User: The target is a globin domain-containing protein from Planctomycetia: MMNIHQSLQRILEAKDQLASMFYEHFLTQYPEYRPLFDRVDFSRQQVLLTTTLMIVERFDSSPSPAVEQYLQYLGTKHHQLEIPRFAFDQWIEAMLTTMQRFHGDDWSEDLAQQWRAAIENARDRMFQGYEERMTV

The starting nanobody, numbered sequentially, is: QVQLQESGGGLVQAGGSLRLSCAASGRTSSIINVAWFRQTPGKEREFVAAINWILGITLYADSVKGRLTISRGNAKNTVSLQMNVLKPDDTAVYYCAAISIEDLDLKEYWGQGTQVTVSS

A model of the two together, with the target as the first chain:
């Protein structure tokens, strides 16, 4: 059974495939979020997405002050952009759907639950940044 | 591998200034984030400031906002922390930490620390 670390490695080895699939799906389902991405080219979006997934997995497996600070910073930026908390849940569902499509027959309910827990824990840490502990 | 070396610590009077430097060597092109932390005896490490290349921005803890400035140094792979209007409460060992992406893996590196002592 594939675990979260193996899932991440396959995603990274495929370079921009998951990111392309994700943004196509997410922005088709939620076109209201397109303006948040208009000023950033696709290659930067891919790096941001894959870096975020690496941080999520590292926070899940072996958290550290530096990984924690990264998540709190992300939360602060999202708050300053006035992104509502429910948008994170929409992102999580879209990401899990995308990972299911990406992994195909190697996807399992156990793997889905592992990724959901890891992303939700990272989201909760990002919400601590909404409490104005840090500034841009 | 990345090695980090802090410098610029020392003894300074309250109200004074110091400039800390974090020099990175080795596989430095993969560094995406450099952060400063500080630690006093008996306490956990405290975040101070960070500069992030992926997100293109700097970040400060509320406790140092307006007094400390993180910036890229003149030398390649150097990050500086300008510390102004220093207070005795700023006394701590200051560490730099880096996050890098190497061989499809996220790596974390820490320097050995530099002591900052602010006398009243």
């Amino acid at each position: 059974m594939m675990n979260i670390h193996q899932s991440l490695q396959r995603i990274l080895e495929a370079k921009d495939q998951l990111a392309s699939m994700f943004y196509e799906h997410f922005l088709t389902q939620y076109p209201e979020y397109r303006p948040l991405f208009d000023r950033v080219d696709f290659s930067r979006q891919q790096v941001l997405l894959t870096t975020t997934l690496m941080i999520v997995e590292r926070f899940d497996s072996s958290p550290s002050p530096a990984v924690e600070q990264y998540l709190q910073y992300l939360g602060t930026k999202h708050h300053q952009l006035e992104i509502p908390r429910f948008a994170f849940d929409q992102w999580i569902e879209a990401m899990l759907t995308t990972m299911q499509r990406f992994h195909g027959d190697d996807w399992s309910e156990d793997l889905a639950q592992q990724w959901r827990a890891a992303i939700e824990n990272a989201r909760d840490r990002m919400f601590q940044g909404y409490e104005e502990r840090m500034t841009v | 591998q990345v090695q980090l070396q802090e410098s610029g610590g020392g003894l300074v009077q309250a109200g004074g200034s110091l400039r800390l430097s974090c020099a990175a060597s080795g596989r430095t092109s993969s560094i995406i984030n450099v952060a400063w932390f500080r630690q006093t005896p008996g306490k956990e490490r405290e975040f101070v400031a960070a500069i992030n290349w992926i997100l293109g921005i700097t970040l400060y803890a509320d406790s140092v906002k307006g007094r400390l400035t993180i910036s890229r140094g003149n030398a390649k792979n150097t990050v500086s922390l300008q510390m102004n209007v220093l207070k005795p409460d700023d006394t701590a060992v200051y560490y730099c930490a880096a996050i890098s992406i190497e061989d499809l893996d996220l790596k974390e590196y820490w320097g050995q620390g530099t002591q900052v002592t602010v006398s009243s």

Reply: All structures and outcomes here come from computation, not laboratory measurement.

User: What does L59V+L104Y+E108W do to the nanobody?

Reply: It is predicted to impair binding severely. In the starting design, L59 in CDR2 rests against target Y73 and M134. In CDR3, L104 lies against target L12 and E13, and E108 hydrogen-bonds to target S64. The variant has no reliable modelled placement, and the swaps cannot be judged separately.

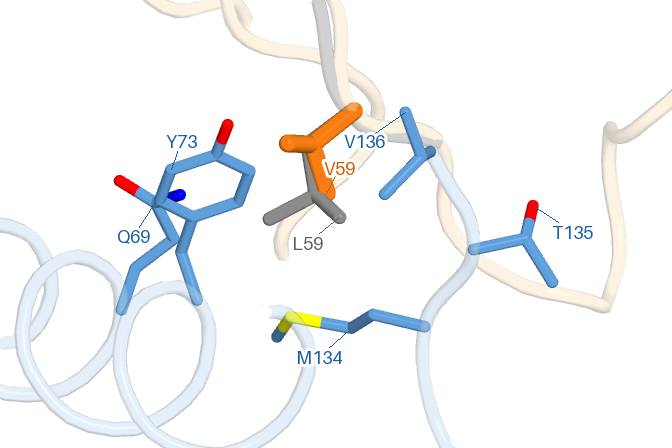
L59V overlaid on the earlier pose near target Y73 and M134, with the old side chain gray, the new one orange and target residues blue. Only one of the repeated predictions is pictured each time, with dashes for its possible hydrogen bonds; some don't hold up in repeat predictions, and the text doesn't count them.

User: And E108W alone?

Reply: Predicted binding is again far weaker, with no convincing pose. Tryptophan removes the carboxylate that bonds to target S64 and adds a bulky ring, and either could be responsible. This swap may be enough to explain the previous result.

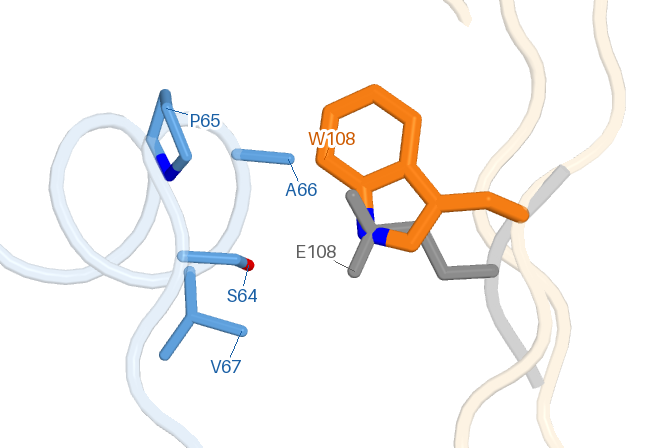
E108W beside target S64, P65, A66 and V67.

User: What about N33M+N52S+I99V?

Reply: This variant is expected to reduce affinity sharply. Binder N33 in CDR1 and N52 in CDR2 only graze target Q69 and Y70, respectively, while I99 in CDR3 meets target A66. With no trustworthy pose for the variant, these modest contacts leave the large loss unexplained.

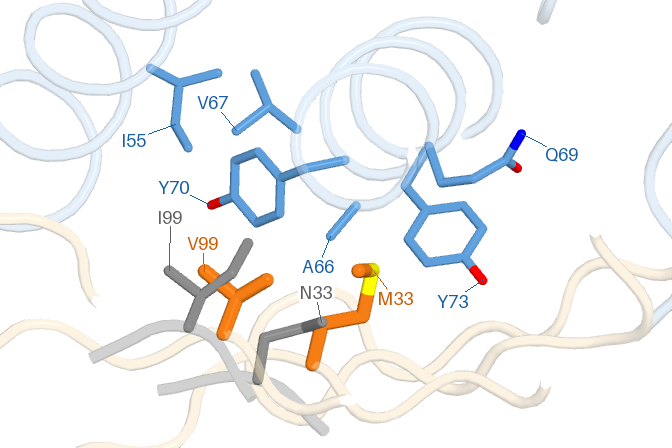
N33M and I99V near target A66, Q69 and Y70.

User: How does N33H+I54M+L106G fare?

Reply: Predicted binding is much weaker, and no dependable pose emerges. Binder I54 originally touches target V47 and L48, while L106 nestles against target M54, I55 and R58. Glycine removes that leucine side chain and may loosen CDR3, a plausible cause, though the other swaps could contribute.

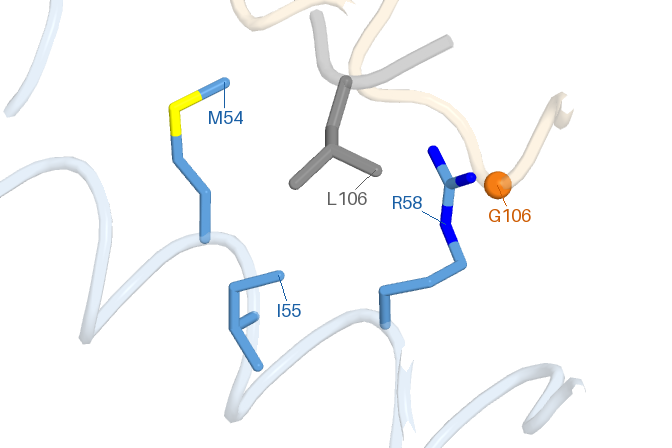
L106G overlaid on the earlier pose by target M54, I55 and R58.

User: What happens with L59K+I101Y+L104F?

Reply: These swaps are predicted to impair binding heavily, leaving the placement uncertain. Lysine brings charge to the binder's contact with target Y73 and M134. Rings replace both binder L104 and I101, which sits against target T51 and M54. Crowding is possible, but no swap is isolated.

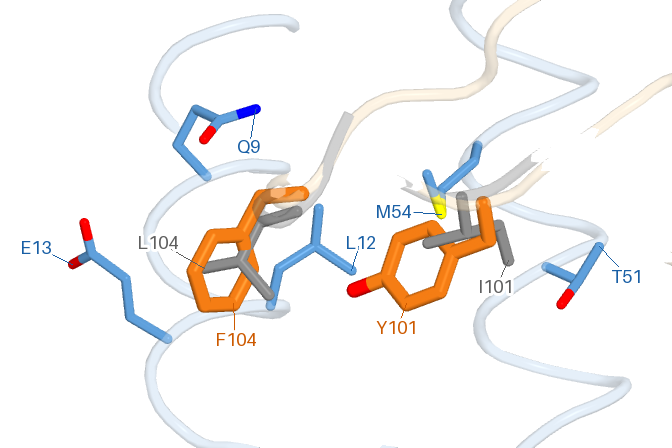
L104F and I101Y near target L12, E13, T51 and M54.

User: What about just I101L?

Reply: It is expected to reduce affinity greatly, again without a credible pose. Leucine matches isoleucine in size and hydrophobicity but branches farther from the backbone. Shape therefore seems important, either for fitting target T51 and M54 or for supporting CDR3. The starting design remains the running best.

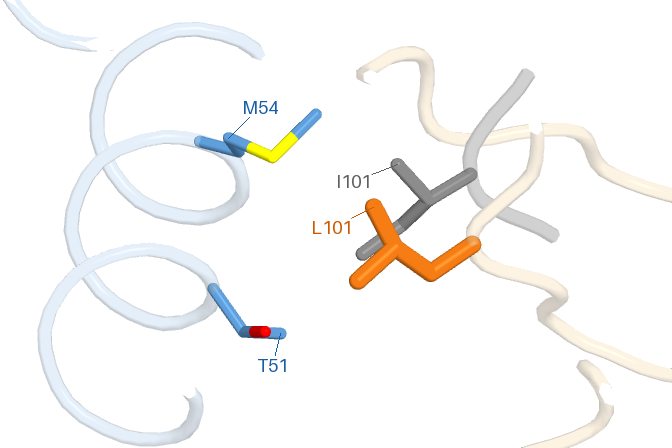
I101L beside target T51 and M54.

User: How about I54L+L104N?

Reply: Predicted binding is stronger, making this the running best. Binder L54 keeps target V47 and trades L48 for T51. Binder N104 still touches target L12, but loses E13 and the backbone hydrogen bond to Q9. Leucine may fit the helix surface better, and position 104 appears not to need a hydrophobic side chain, but neither swap can take sole credit.

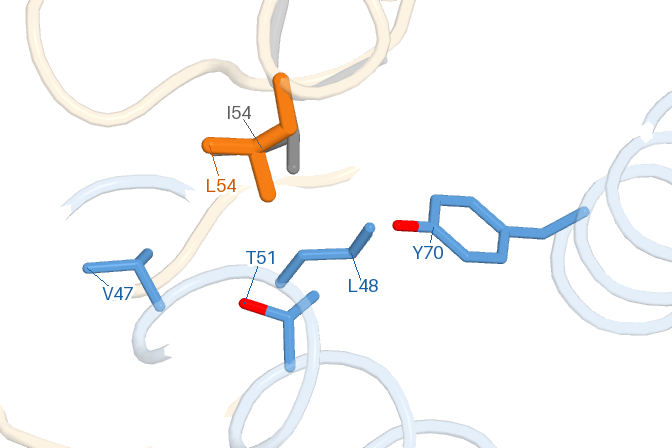
I54L among target V47, L48, T51 and Y70.

User: What does L55E do on that background?

Reply: It is expected to enhance affinity and is carried forward. The binder's leucine made nonpolar contacts with target L48, Y73 and L74. Glutamate keeps L48, hydrogen-bonds to Y73 and forms a salt bridge with target K77. Matching these polar partners probably outweighs the lost packing, which includes binder L54 against target T51.

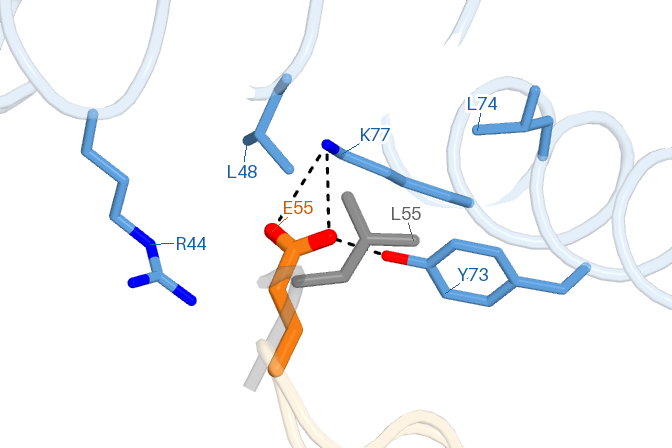
L55E with target L48, Y73, L74 and K77.

User: And G56D?

Reply: Predicted binding is essentially unchanged, so the running best stays. Neither glycine nor aspartate at this CDR2 position keeps steady contact with the target, so the added charge apparently finds no partner.

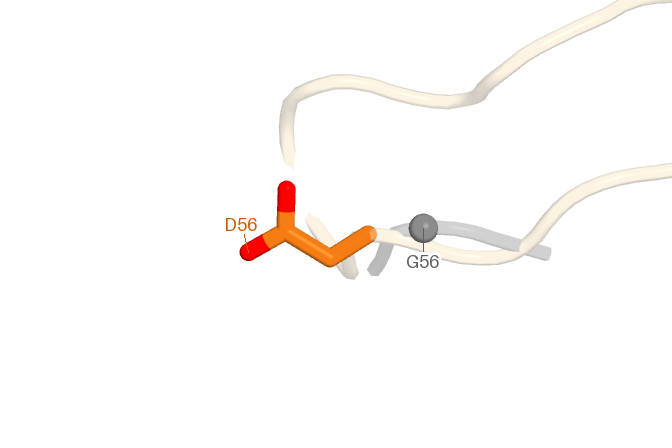
G56D, with no target residue close enough to draw.

User: What comes of I99L+D105E+L106I?

Reply: The trio is predicted to improve binding and becomes the running best. Binder L99 reaches beyond target A66 to V67 and Y70. Binder I106 stays against target M54, I55 and R58, though without the backbone hydrogen bond. D105E gives up its salt bridge to target R58, but binder E108 takes over that pairing, and N104 gains a backbone bond to target Q9. Broader hydrophobic coverage with R58 still paired may explain the joint gain.

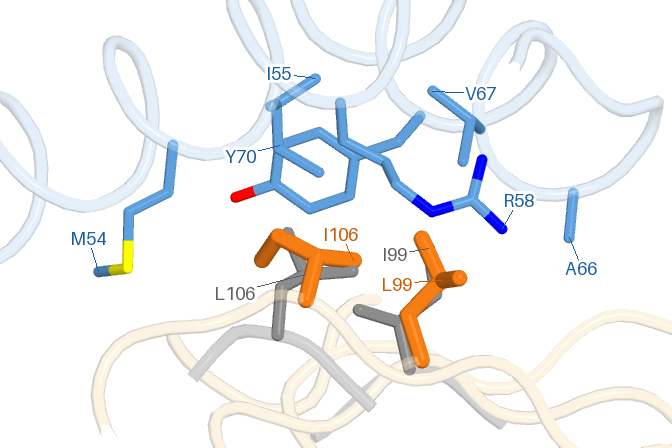
L106I and I99L against target M54, I55, R58, A66, V67 and Y70.

User: What about I32Y+N33V+I101G?

Reply: Predicted binding is far weaker. Binder Y32 settles against target T51 and Y70, which isoleucine only brushed. However, V33 loses asparagine's hydrogen bond to target Q69, and G101 abandons target T51 and M54. Binder L54 and E55 also lose target L48. Given the I101L result, removing isoleucine 101 is a likely contributor, though it is not isolated here.

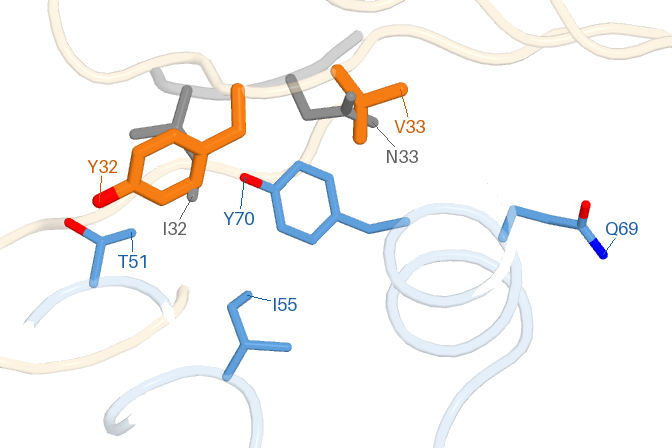
I32Y and N33V near target T51, Q69 and Y70.

User: How does E55K+L99Y turn out?

Reply: It is expected to reduce affinity steeply, and no reliable pose is found. Lysine replaces the binder's salt-bridging glutamate with a charge that could repel target K77. Tyrosine may also be too large where binder L99 meets target A66, V67 and Y70.

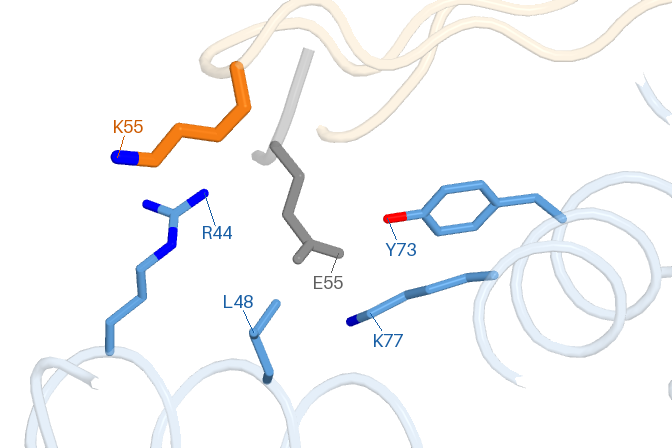
E55K overlaid on the earlier pose near target R44, L48, Y73 and K77.

User: And N52Y+W53F+G56D?

Reply: This variant is predicted to improve binding and takes over as the running best. Binder N52 touched target Y73, whereas Y52 spans both Y70 and Y73. Binder I32 gains target Y70 and W110 gains target P65, although N33 loses its bond to target Q69. Binder positions 53 and 56 make no steady target contact, and G56D alone was neutral earlier. Aromatic packing by Y52 is thus an attractive explanation, but W53F could act indirectly.

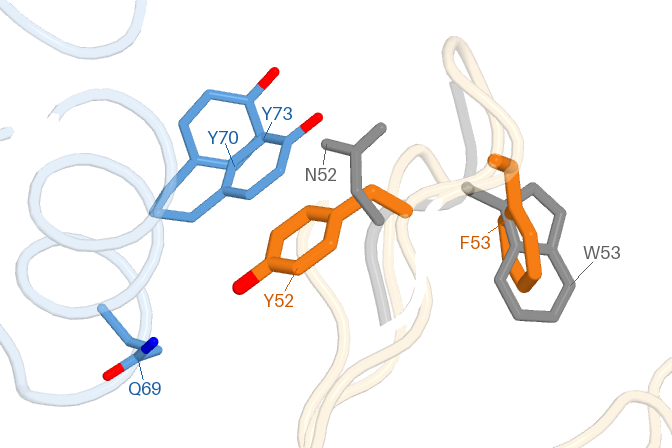
N52Y and W53F near target Q69, Y70 and Y73.

User: What does Y52N+E55R do?

Reply: Predicted binding is weaker. Back as asparagine, binder residue 52 keeps target Y73 but loses Y70. Binder R55 still lies along target L48 and Y73, but without the hydrogen bond or the K77 salt bridge. Both losses plausibly matter, and binder N33 regaining its bond to target Q69 does not make up for them.

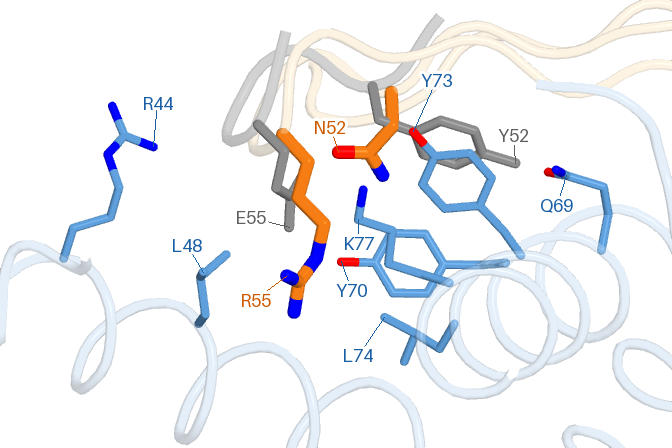
E55R and Y52N near target L48, Y70, Y73 and K77.

User: What about Y52F+A97L+E108P?

Reply: The combination is expected to reduce affinity. Binder F52 retains both target tyrosines, and L97 in CDR3 adds contact with target A66 and Q69. Binder P108 keeps target A66 but loses the R58 salt bridge and S64 hydrogen bond, while binder F47 and L59 lose target M134. Losing the glutamate is a reasonable suspect, consistent with E108W, although the other swaps may share responsibility.

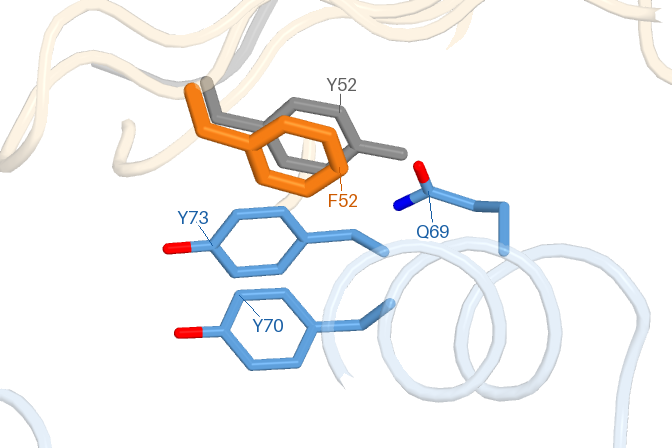
Y52F beside target Q69, Y70 and Y73.

User: And L54Q+A97S+E105K?

Reply: Predicted affinity holds about steady, so these swaps are not kept. Binder Q54 preserves leucine's backbone bond to target R44 and its contacts with L48 and T51, adding a hydrogen bond to T51. Binder S97, like alanine, only skims target A66. K105 gives up target H5 and brushes target Q9 and M54. These binder positions seem tolerant, unless opposing effects cancel.

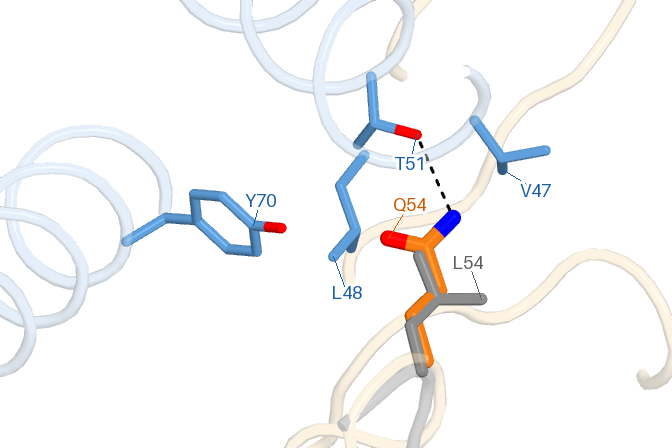
L54Q among target V47, L48, T51 and Y70.

User: Which design is best overall?

Reply: The one carrying N52Y+W53F+I54L+L55E+G56D+I99L+L104N+D105E+L106I has a confidently modelled interface and far stronger predicted binding than the start.

Its sequence is: QVQLQESGGGLVQAGGSLRLSCAASGRTSSIINVAWFRQTPGKEREFVAAIYFLEDITLYADSVKGRLTISRGNAKNTVSLQMNVLKPDDTAVYYCAALSIEDNEIKEYWGQGTQVTVSS

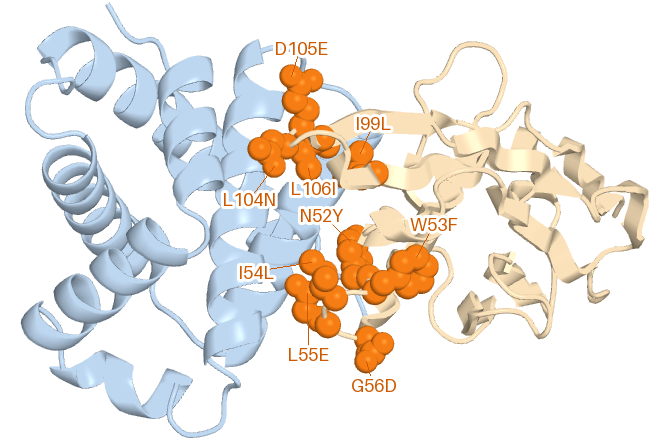
The final complex, with the target pale blue, the binder pale orange and side chains that differ from the start as orange spheres.

User: What does this target want from a binder?

Reply: The predictions favor closely fitted hydrophobic side chains alongside well-placed acids. In CDR3, that means isoleucine at 101 against target M54, leucine at 99 across target A66, V67 and Y70, and isoleucine at 106 against target M54, I55 and R58. In CDR2, they favor an aromatic at 52 spanning target Y70 and Y73. The favored acids are binder E55, facing target Y73 and K77, and binder E108, facing target R58 and S64. The support is clearest for I101, E55 and E108, where single swaps isolate the effect.

The modelled interface also relies on unchanged binder residues: F37 against target P65, A66 and Q69, F47 and L59 against target M134, and the Y60 backbone bonded to target T135. Binder positions 54, 56, 104 and 105 appear to accept polar residues.

The predictions argue against replacing I101, even with leucine, or putting tryptophan at 108. Less certainly, because they come combined with other swaps, they disfavor a positive charge at 55, proline at 108, glycine at 106 and large rings at 99 or 104.